Nanobody variants against an Arabidopsis fructosidase inhibitor

The surface covered by this nanobody is a mostly helical face of cell wall / vacuolar inhibitor of fructosidase 2, from Arabidopsis thaliana. It combines a cluster of arginines with a nonpolar patch around a phenylalanine, bordered by a lysine. All structures and changes in binding described here were computed, not measured at the bench.

Target sequence: KSNTTTIIESTCKTTNYYKFCVSALKSDPRSPTADTKGLASIMVGVGMTNATSTANYIAGNLSATVKDTVLKKVLQDCSEKYALAADSLRLTIQDLDDEAYDYASMHVLAAQDYPNVCRNIFRRVKGLAYPVEIRRREASLRRICGVVSGILDRLVE

Starting nanobody: EVQLVESGGGLVQPGGSLTLSCAASGFSVSSYDMAWYRQAPGKKRELVAGIYYAGIPLYDDSVKGRFTISRDNAKNSVYLQMNSLRAEDTAVYYCARADGDSFDTDVDVWGQGTLVTVSS

The predicted pose of the binder on its target:
């Protein structure tokens, strides 16, 4: 009980998102019995759900309802990037299971970078506004990946 | 126009329960981090509970185990279930929207508040 709570808190202290990290880990029923690797795996799962949901949202709620062919193409490209982010996080799970923490770190960084590609496409196409809903989802995934990276730093040491 | 409207406050005896509701308009509660704050007379406004975009809850230690925050996306509303109420829970309760990484510094929309009085 107290040892598991201490592990969550000490693990989250190394992240830039302490309150979020602690809240997310304490919300998951697996956390009381998890070691640091298990805590990382739990957070990667939160990220996978976020990335998959975002890809589906962009494709189904934004791209599918847009008539402007330039915007539609940009949104489809963005949906593909979030799907790649989800795939990178799936690979992170395998890396954690294999205790290949250098590969896990690489795949998390890739997952964090794919949303940047989407944002940059909007910046480079004249007259396109970056949708608030994508911005909020990007920020959420960035927070999650930042927590995972902080936990991985503890494992690599 | 972005608005938050709280309801459900009232007078309740110690040990009682209340459910506060926050109806949002002009934006989707599913897209933002949402929170409940409270302000007792003569005190500063303080965070009670939050719900992150992904649905993960956060609670102040003083209410943990007694209060539950939840979100209903279909009704575009946020709720605070308050159980085992105590005199120190007496306050005006505010619904808040956060647009950033921290409930403490990034609130950009406030409701007008609903009064909760816990008294025998």
């Amino acid at each position: 009980k107290s040892n598991t709570t201490t592990i969550i808190e000490s693990t989250c202290k190394t992240t830039n998102y302490y309150k979020f990290c602690v809240s997310a880990l304490k919300s998951d029923p697996r956390s009381p019995t998890a070691d640091t690797k298990g805590l990382a795996s739990i957070m990667v799962g939160v990220g996978m759900t976020n990335a998959t949901s975002t890809a589906n949202y962009i494709a189904g709620n934004l791209s599918a309802t847009v008539k402007d062919t330039v915007l539609k193409k940009v949104l489809q490209d963005c949906s593909e990037k979030y799907a790649l982010a989800a795939d990178s996080l799936r690979l992170t799970i395998q890396d954690l299971d294999d205790e290949a923490y250098d590969y896990a770190s690489m795949h998390v960084l890739a997952a964090q970078d794919y949303p940047n590609v989407c944002r940059n496409i909007f910046r480079r196409v004249k007259g396109l506004a970056y949708p608030v809903e994508i911005r909020r989802r990007e920020a959420s995934l960035r927070r999650i990946c930042g927590v995972v990276s902080g936990i991985l730093d503890r494992l690599v040491e | 126009e972005v608005q938050l409207v709280e309801s459900g406050g009232g007078l309740v005896q110690p040990g009682g329960s209340l459910t506060l509701s926050c109806a949002a308009s002009g934006f989707s509660v599913s897209s933002y981090d949402m929170a409940w704050y409270r302000q007792a007379p003569g005190k500063k406004r303080e965070l009670v509970a939050g719900i992150y975009y992904a649905g993960i809850p956060l609670y102040d230690d003083s209410v943990k185990g007694r209060f539950t925050i939840s979100r209903d996306n279909a009704k575009n509303s946020v709720y605070l279930q308050m159980n085992s109420l105590r005199a120190e829970d007496t306050a005006v309760y505010y619904c808040a929207r956060a647009d950033g990484d921290s409930f403490d510094t990034d609130v950009d929309v406030w409701g007008q508040g609903t009064l909760v009085t816990v008294s025998s």

Residues are numbered sequentially along each chain, not by an antibody scheme. In the starting model, binder D33 in CDR1 paired with target R143, while D99 and D104 in CDR3 reached other basic side chains. Binder Y52 and I56 in CDR2 lay against target F20. This design was the first reference, the running best on which each trial was built and against which it was judged.

Trial 1. L58Q+D99Q was predicted to weaken binding greatly. Binder D99 had formed salt bridges with target R135 and R136, whereas L58 in CDR2 only grazed target S23. The variant had no reliable pose. Losing the negative charge was a plausible cause, but the two mutations could not be separated.

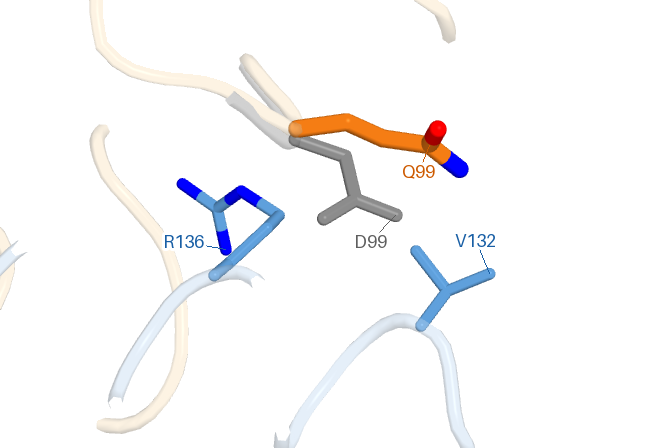
D99Q near target V132 and R136, with the old binder overlaid on the new pose (old side chain gray, new orange, target residues blue). In every panel, a dashed line is a polar contact in that particular model; the description keeps to bonds found in a majority of the models.

Trial 2. S31N+A98T was predicted to bind better and became the reference. In CDR1, N31 rested against target E133 as serine had, although a backbone hydrogen bond to target R136 disappeared. Position 98 in CDR3 made only glancing contact with R136 before and after. These contacts did not explain the gain.

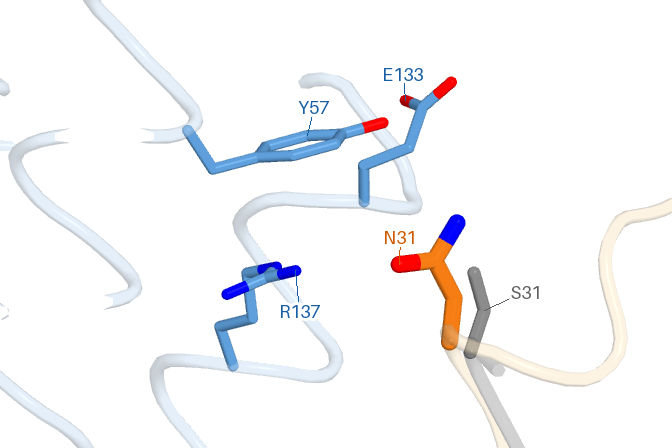
S31N beside target Y57, E133 and R137.

Trial 3. With Y32K+P57H, the nanobody was far less likely to bind, by the model. Y32 in CDR1 had leaned on target R136, and P57 in CDR2 had brushed target S23 and S27. No convincing complex remained. Lysine may have been repelled by the arginine, and replacing proline may have loosened CDR2.

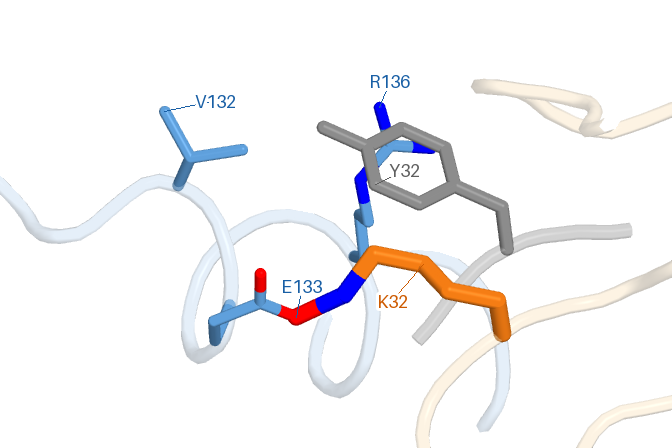
Y32K with target V132, E133 and R136.

Trial 4. N31D+G100W was predicted to be very harmful, leaving the binder's placement uncertain. Binder N31 had touched target E133, and the backbone of G100 in CDR3 had hydrogen-bonded to target R136. Aspartate would bring like charges together, while tryptophan might not fit where glycine approached so closely. Either could have contributed.

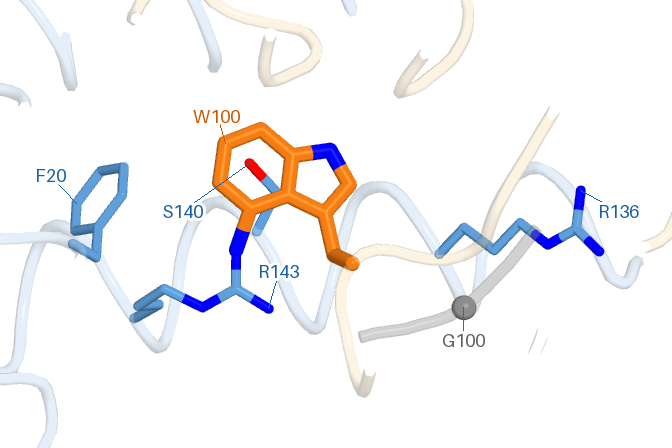
G100W amid target F20, R136, S140 and R143, with the binders overlaid.

Trial 5. A large loss of binding was predicted for Y52V+Y53S. Binder Y52 had nestled against target F20 and R143, hydrogen-bonding to the F20 backbone. Its neighbour Y53 had lain against target R137 and S140, with a hydrogen bond to the arginine. The variant could not be docked with confidence, perhaps because the smaller side chains left too much surface uncovered.

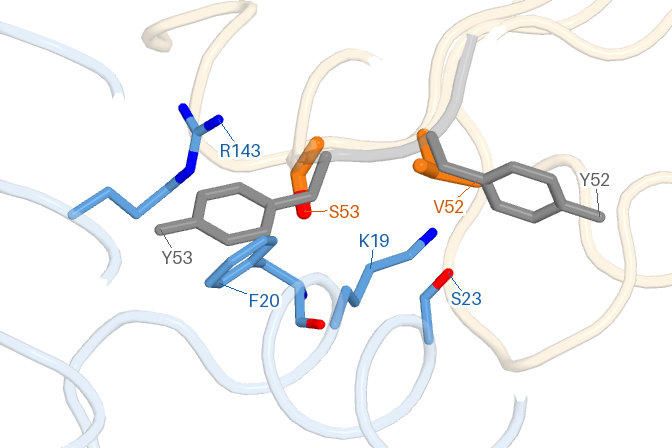
Y52V+Y53S near target K19, F20, S23 and R143, with the binders overlaid.

Trial 6. D99N+D104E was predicted to bind far worse. Binder E104 preserved the salt bridge to target K19, but N99 scarcely reached target R135 and R136. Contacts shifted elsewhere too, with binder D101 leaving target Y17 for R143. Asparagine resembles aspartate in size but is neutral, so the lost charge was the likelier cause.

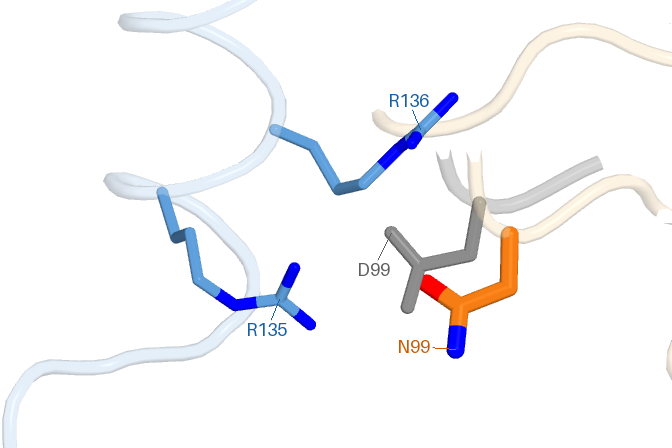
D99N beside target R135 and R136.

Trial 7. N31S+T98V was predicted to leave binding about the same, and the reference stood. Binder S31 hydrogen-bonded to target E133 and, through the backbone, to target R136, while V98 stayed at the fringe of that arginine. Binder D101 also gained a salt bridge to target R143. The additional polar contacts brought no clear advantage.

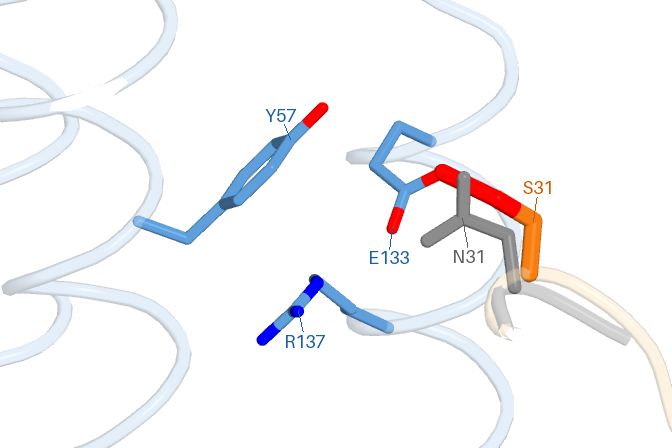
N31S with target Y57, E133 and R137.

Trial 8. L58R alone was predicted to diminish binding sharply. The leucine had only skimmed target K19 and S23, yet with arginine no dependable pose emerged. Repulsion from K19, or crowding by the longer side chain, could explain why so light a contact was so sensitive.

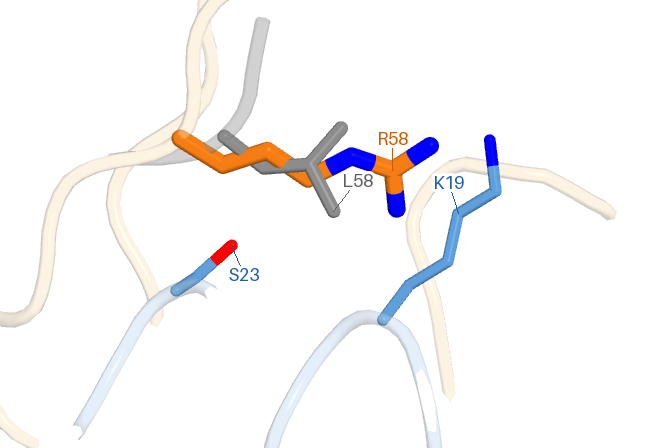
L58R next to target K19 and S23.

Trial 9. By the model, D99A made binding far less likely. Alanine could not replace the salt bridges to target R135 and R136, and the binder's position became uncertain. This single mutation isolated the importance of D99, probably as a counter-charge to the adjacent arginines.

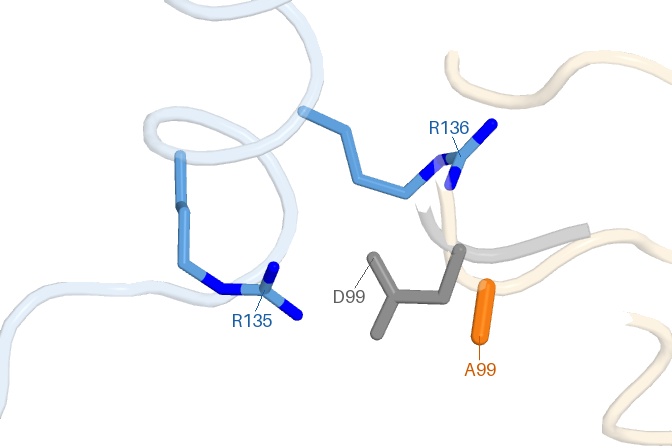
D99A with target R135 and R136.

Trial 10. P57S+L58Q was predicted to weaken binding severely. The original CDR2 pair had made only faint contact with target K19, S23 and S27, so lost contacts hardly explained the absence of a credible complex. The polar replacements may have altered the loop's shape or removed useful nonpolar surface.

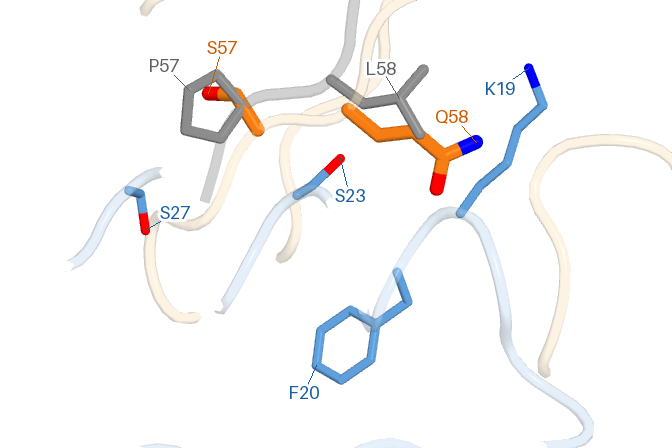
P57S+L58Q beside target K19, F20, S23 and S27.

Trial 11. The Y52M variant was predicted to bind much worse. Methionine is hydrophobic, but lacks the ring and hydroxyl that tyrosine had presented to target F20 and R143, and it gave no trustworthy pose. A flat aromatic side chain probably suited this site, since it can lie against both phenylalanine and arginine.

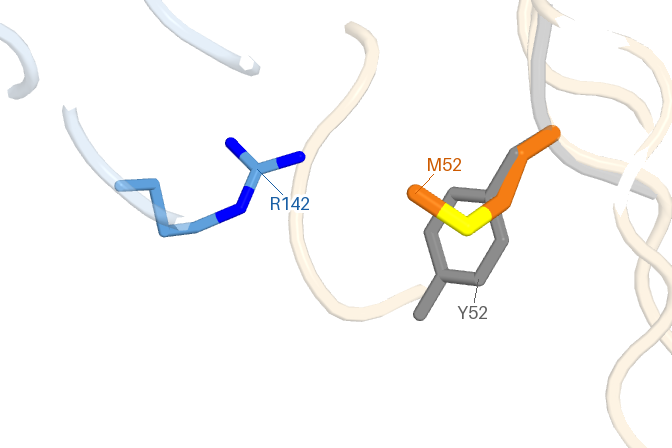
Y52M near target R142, with the binders overlaid.

Trial 12. D104E was predicted to be slightly helpful, and joined S31N+A98T in the reference. The longer acid kept the salt bridge to target K19, and binder framework residue K64 no longer sat close to the like-charged target K26. That relief may explain the small gain. The result also pointed to D99N as the damaging mutation in trial 6.

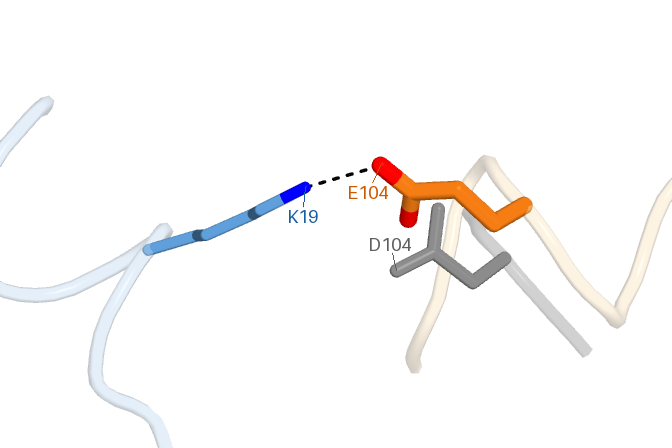
D104E beside target K19.

Trial 13. N31S+P57G was predicted to be harmless but no better, and was not carried forward. In the current reference, binder N31 touched target E133 and hydrogen-bonded to target R137, whereas serine only grazed them. Binder G57 stayed in light contact with target S23, suggesting that proline was not essential there.

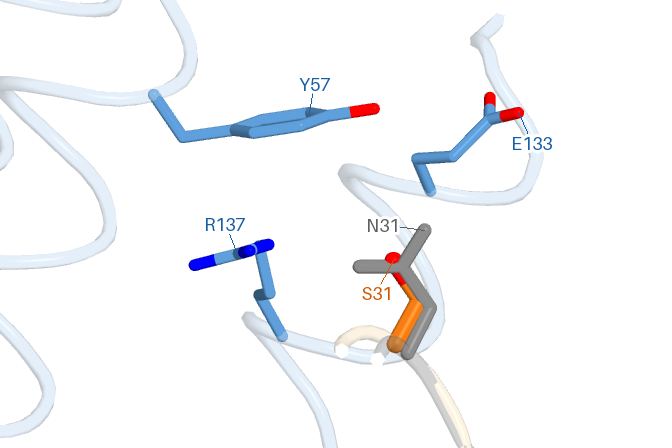
N31S near target Y57, E133 and R137.

Trial 14. On its own, N31S was predicted to diminish binding. Serine still met target E133 but lost the hydrogen bond to target R137, and binder K64 again approached target K26. New hydrogen bonds from binder Y53 to target N50 and T54 apparently did not compensate. Given the neutral trials 7 and 13, the effect of serine seemed to depend on the accompanying residues.

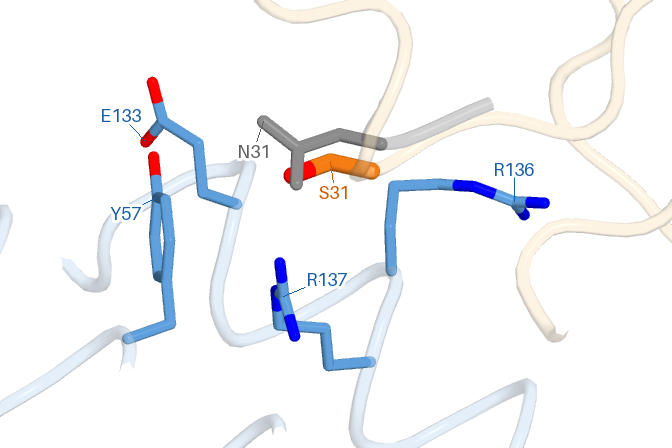
N31S among target Y57, E133, R136 and R137.

Trial 15. D33Y+Y52Q was predicted to be strongly harmful. Binder D33 had formed salt bridges with target R136 and R143, and Y52 had covered target F20 and R143. The variant found no well-defined placement. Since other variants lacking Y52 had also fared badly, the cost of D33Y itself remained unknown.

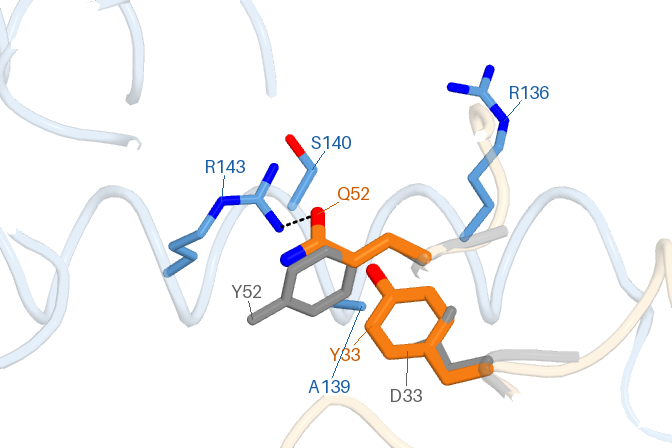
D33Y+Y52Q near target R136, A139, S140 and R143, with the binders overlaid.

Trial 16. N31S+Y53I was predicted to boost binding greatly, and the variant became the reference. Binder Y53 had contacted target N50, R137 and S140, whereas isoleucine settled against R136 and S140. Binder S30 and S31 both hydrogen-bonded to target R137, although binder D33 lost its bridge to R136. Because N31S alone had been unfavorable, the gain pointed to Y53I. Its compact, branched side chain may have fitted the helix better and freed R137 to meet CDR1.

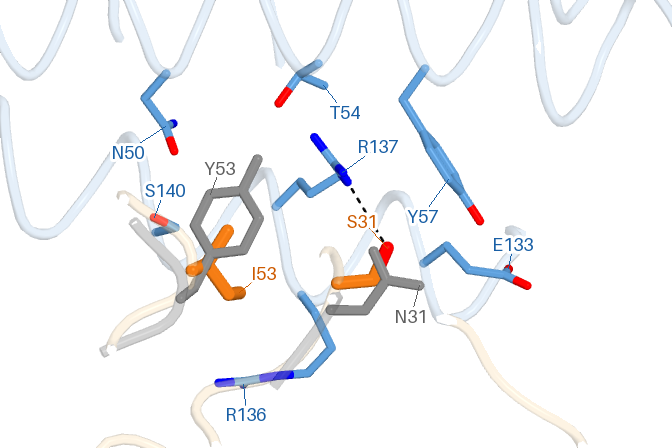
N31S+Y53I with target N50, T54, Y57, E133, R136, R137 and S140.

Trial 17. S28W+S31D was predicted to bind worse. S28 in CDR1 had rested on target Y57, but tryptophan found no lasting contact. Binder D31 gained a salt bridge to target R137 while sitting beside the like-charged E133, and hydrogen bonds from binder S30 and G100 were lost. Repulsion and lost contacts together may have outweighed the new ion pair.

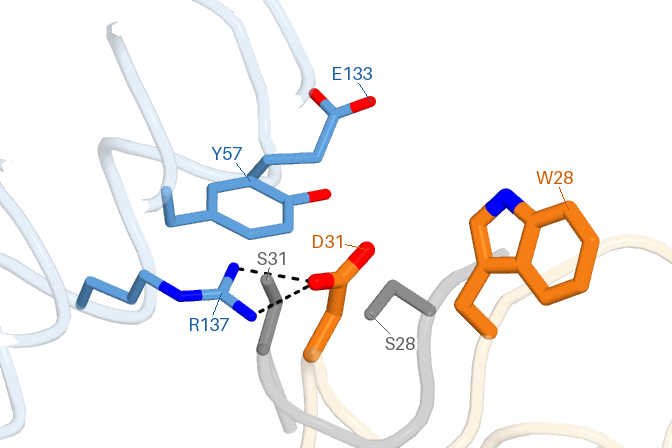
S28W+S31D beside target Y57, E133 and R137.

Trial 18. D33E made little difference to predicted binding, and the reference was kept. Glutamate retained the salt bridge to target R143 and also reached target R136. Either acid appeared to serve, with no clear benefit from the extra reach.

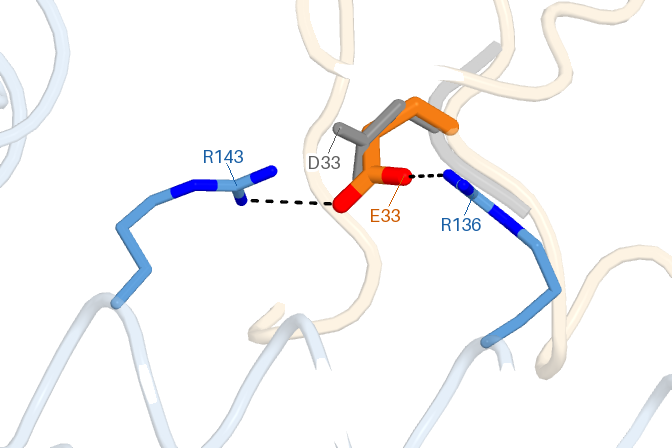
D33E with target R136 and R143.

The best design overall came from trial 16. It differed from the start by Y53I+A98T+D104E, position 31 having returned to serine, and was predicted to bind far better than the starting nanobody.

Final nanobody: EVQLVESGGGLVQPGGSLTLSCAASGFSVSSYDMAWYRQAPGKKRELVAGIYIAGIPLYDDSVKGRFTISRDNAKNSVYLQMNSLRAEDTAVYYCARTDGDSFETDVDVWGQGTLVTVSS

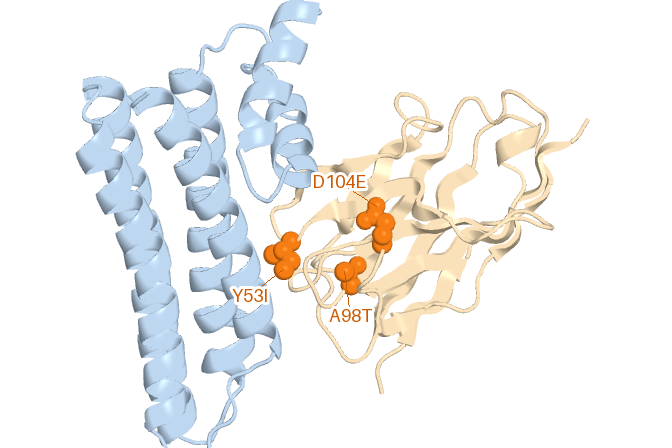
The final complex, with the target pale blue, the binder pale orange and side chains that differ from the start as orange spheres.

The predictions favor a binder that meets this target's basic residues with acids. Binder D99, against target R135 and R136, has the clearest support. Either acid serves at binder position 33, which shares target R143 with D101, and glutamate is slightly preferred at position 104, opposite target K19. In CDR2, the favored pattern is aromatic Y52 against target F20 and R143, compact nonpolar I53 against target R136 and S140, and L58 beside target K19. Binder I56 covers the patch around target F20, A24 and V46, although it was never varied. In CDR1, small polar side chains at positions 30 and 31 supply hydrogen bonds to target R137.

The predictions argue against neutralizing binder D99, removing the ring at position 52 or placing arginine at position 58. Lysine at binder position 32, aspartate at 31 and tryptophan at 28 or 100 also look unfavorable, with less certainty because each was tried only alongside another mutation.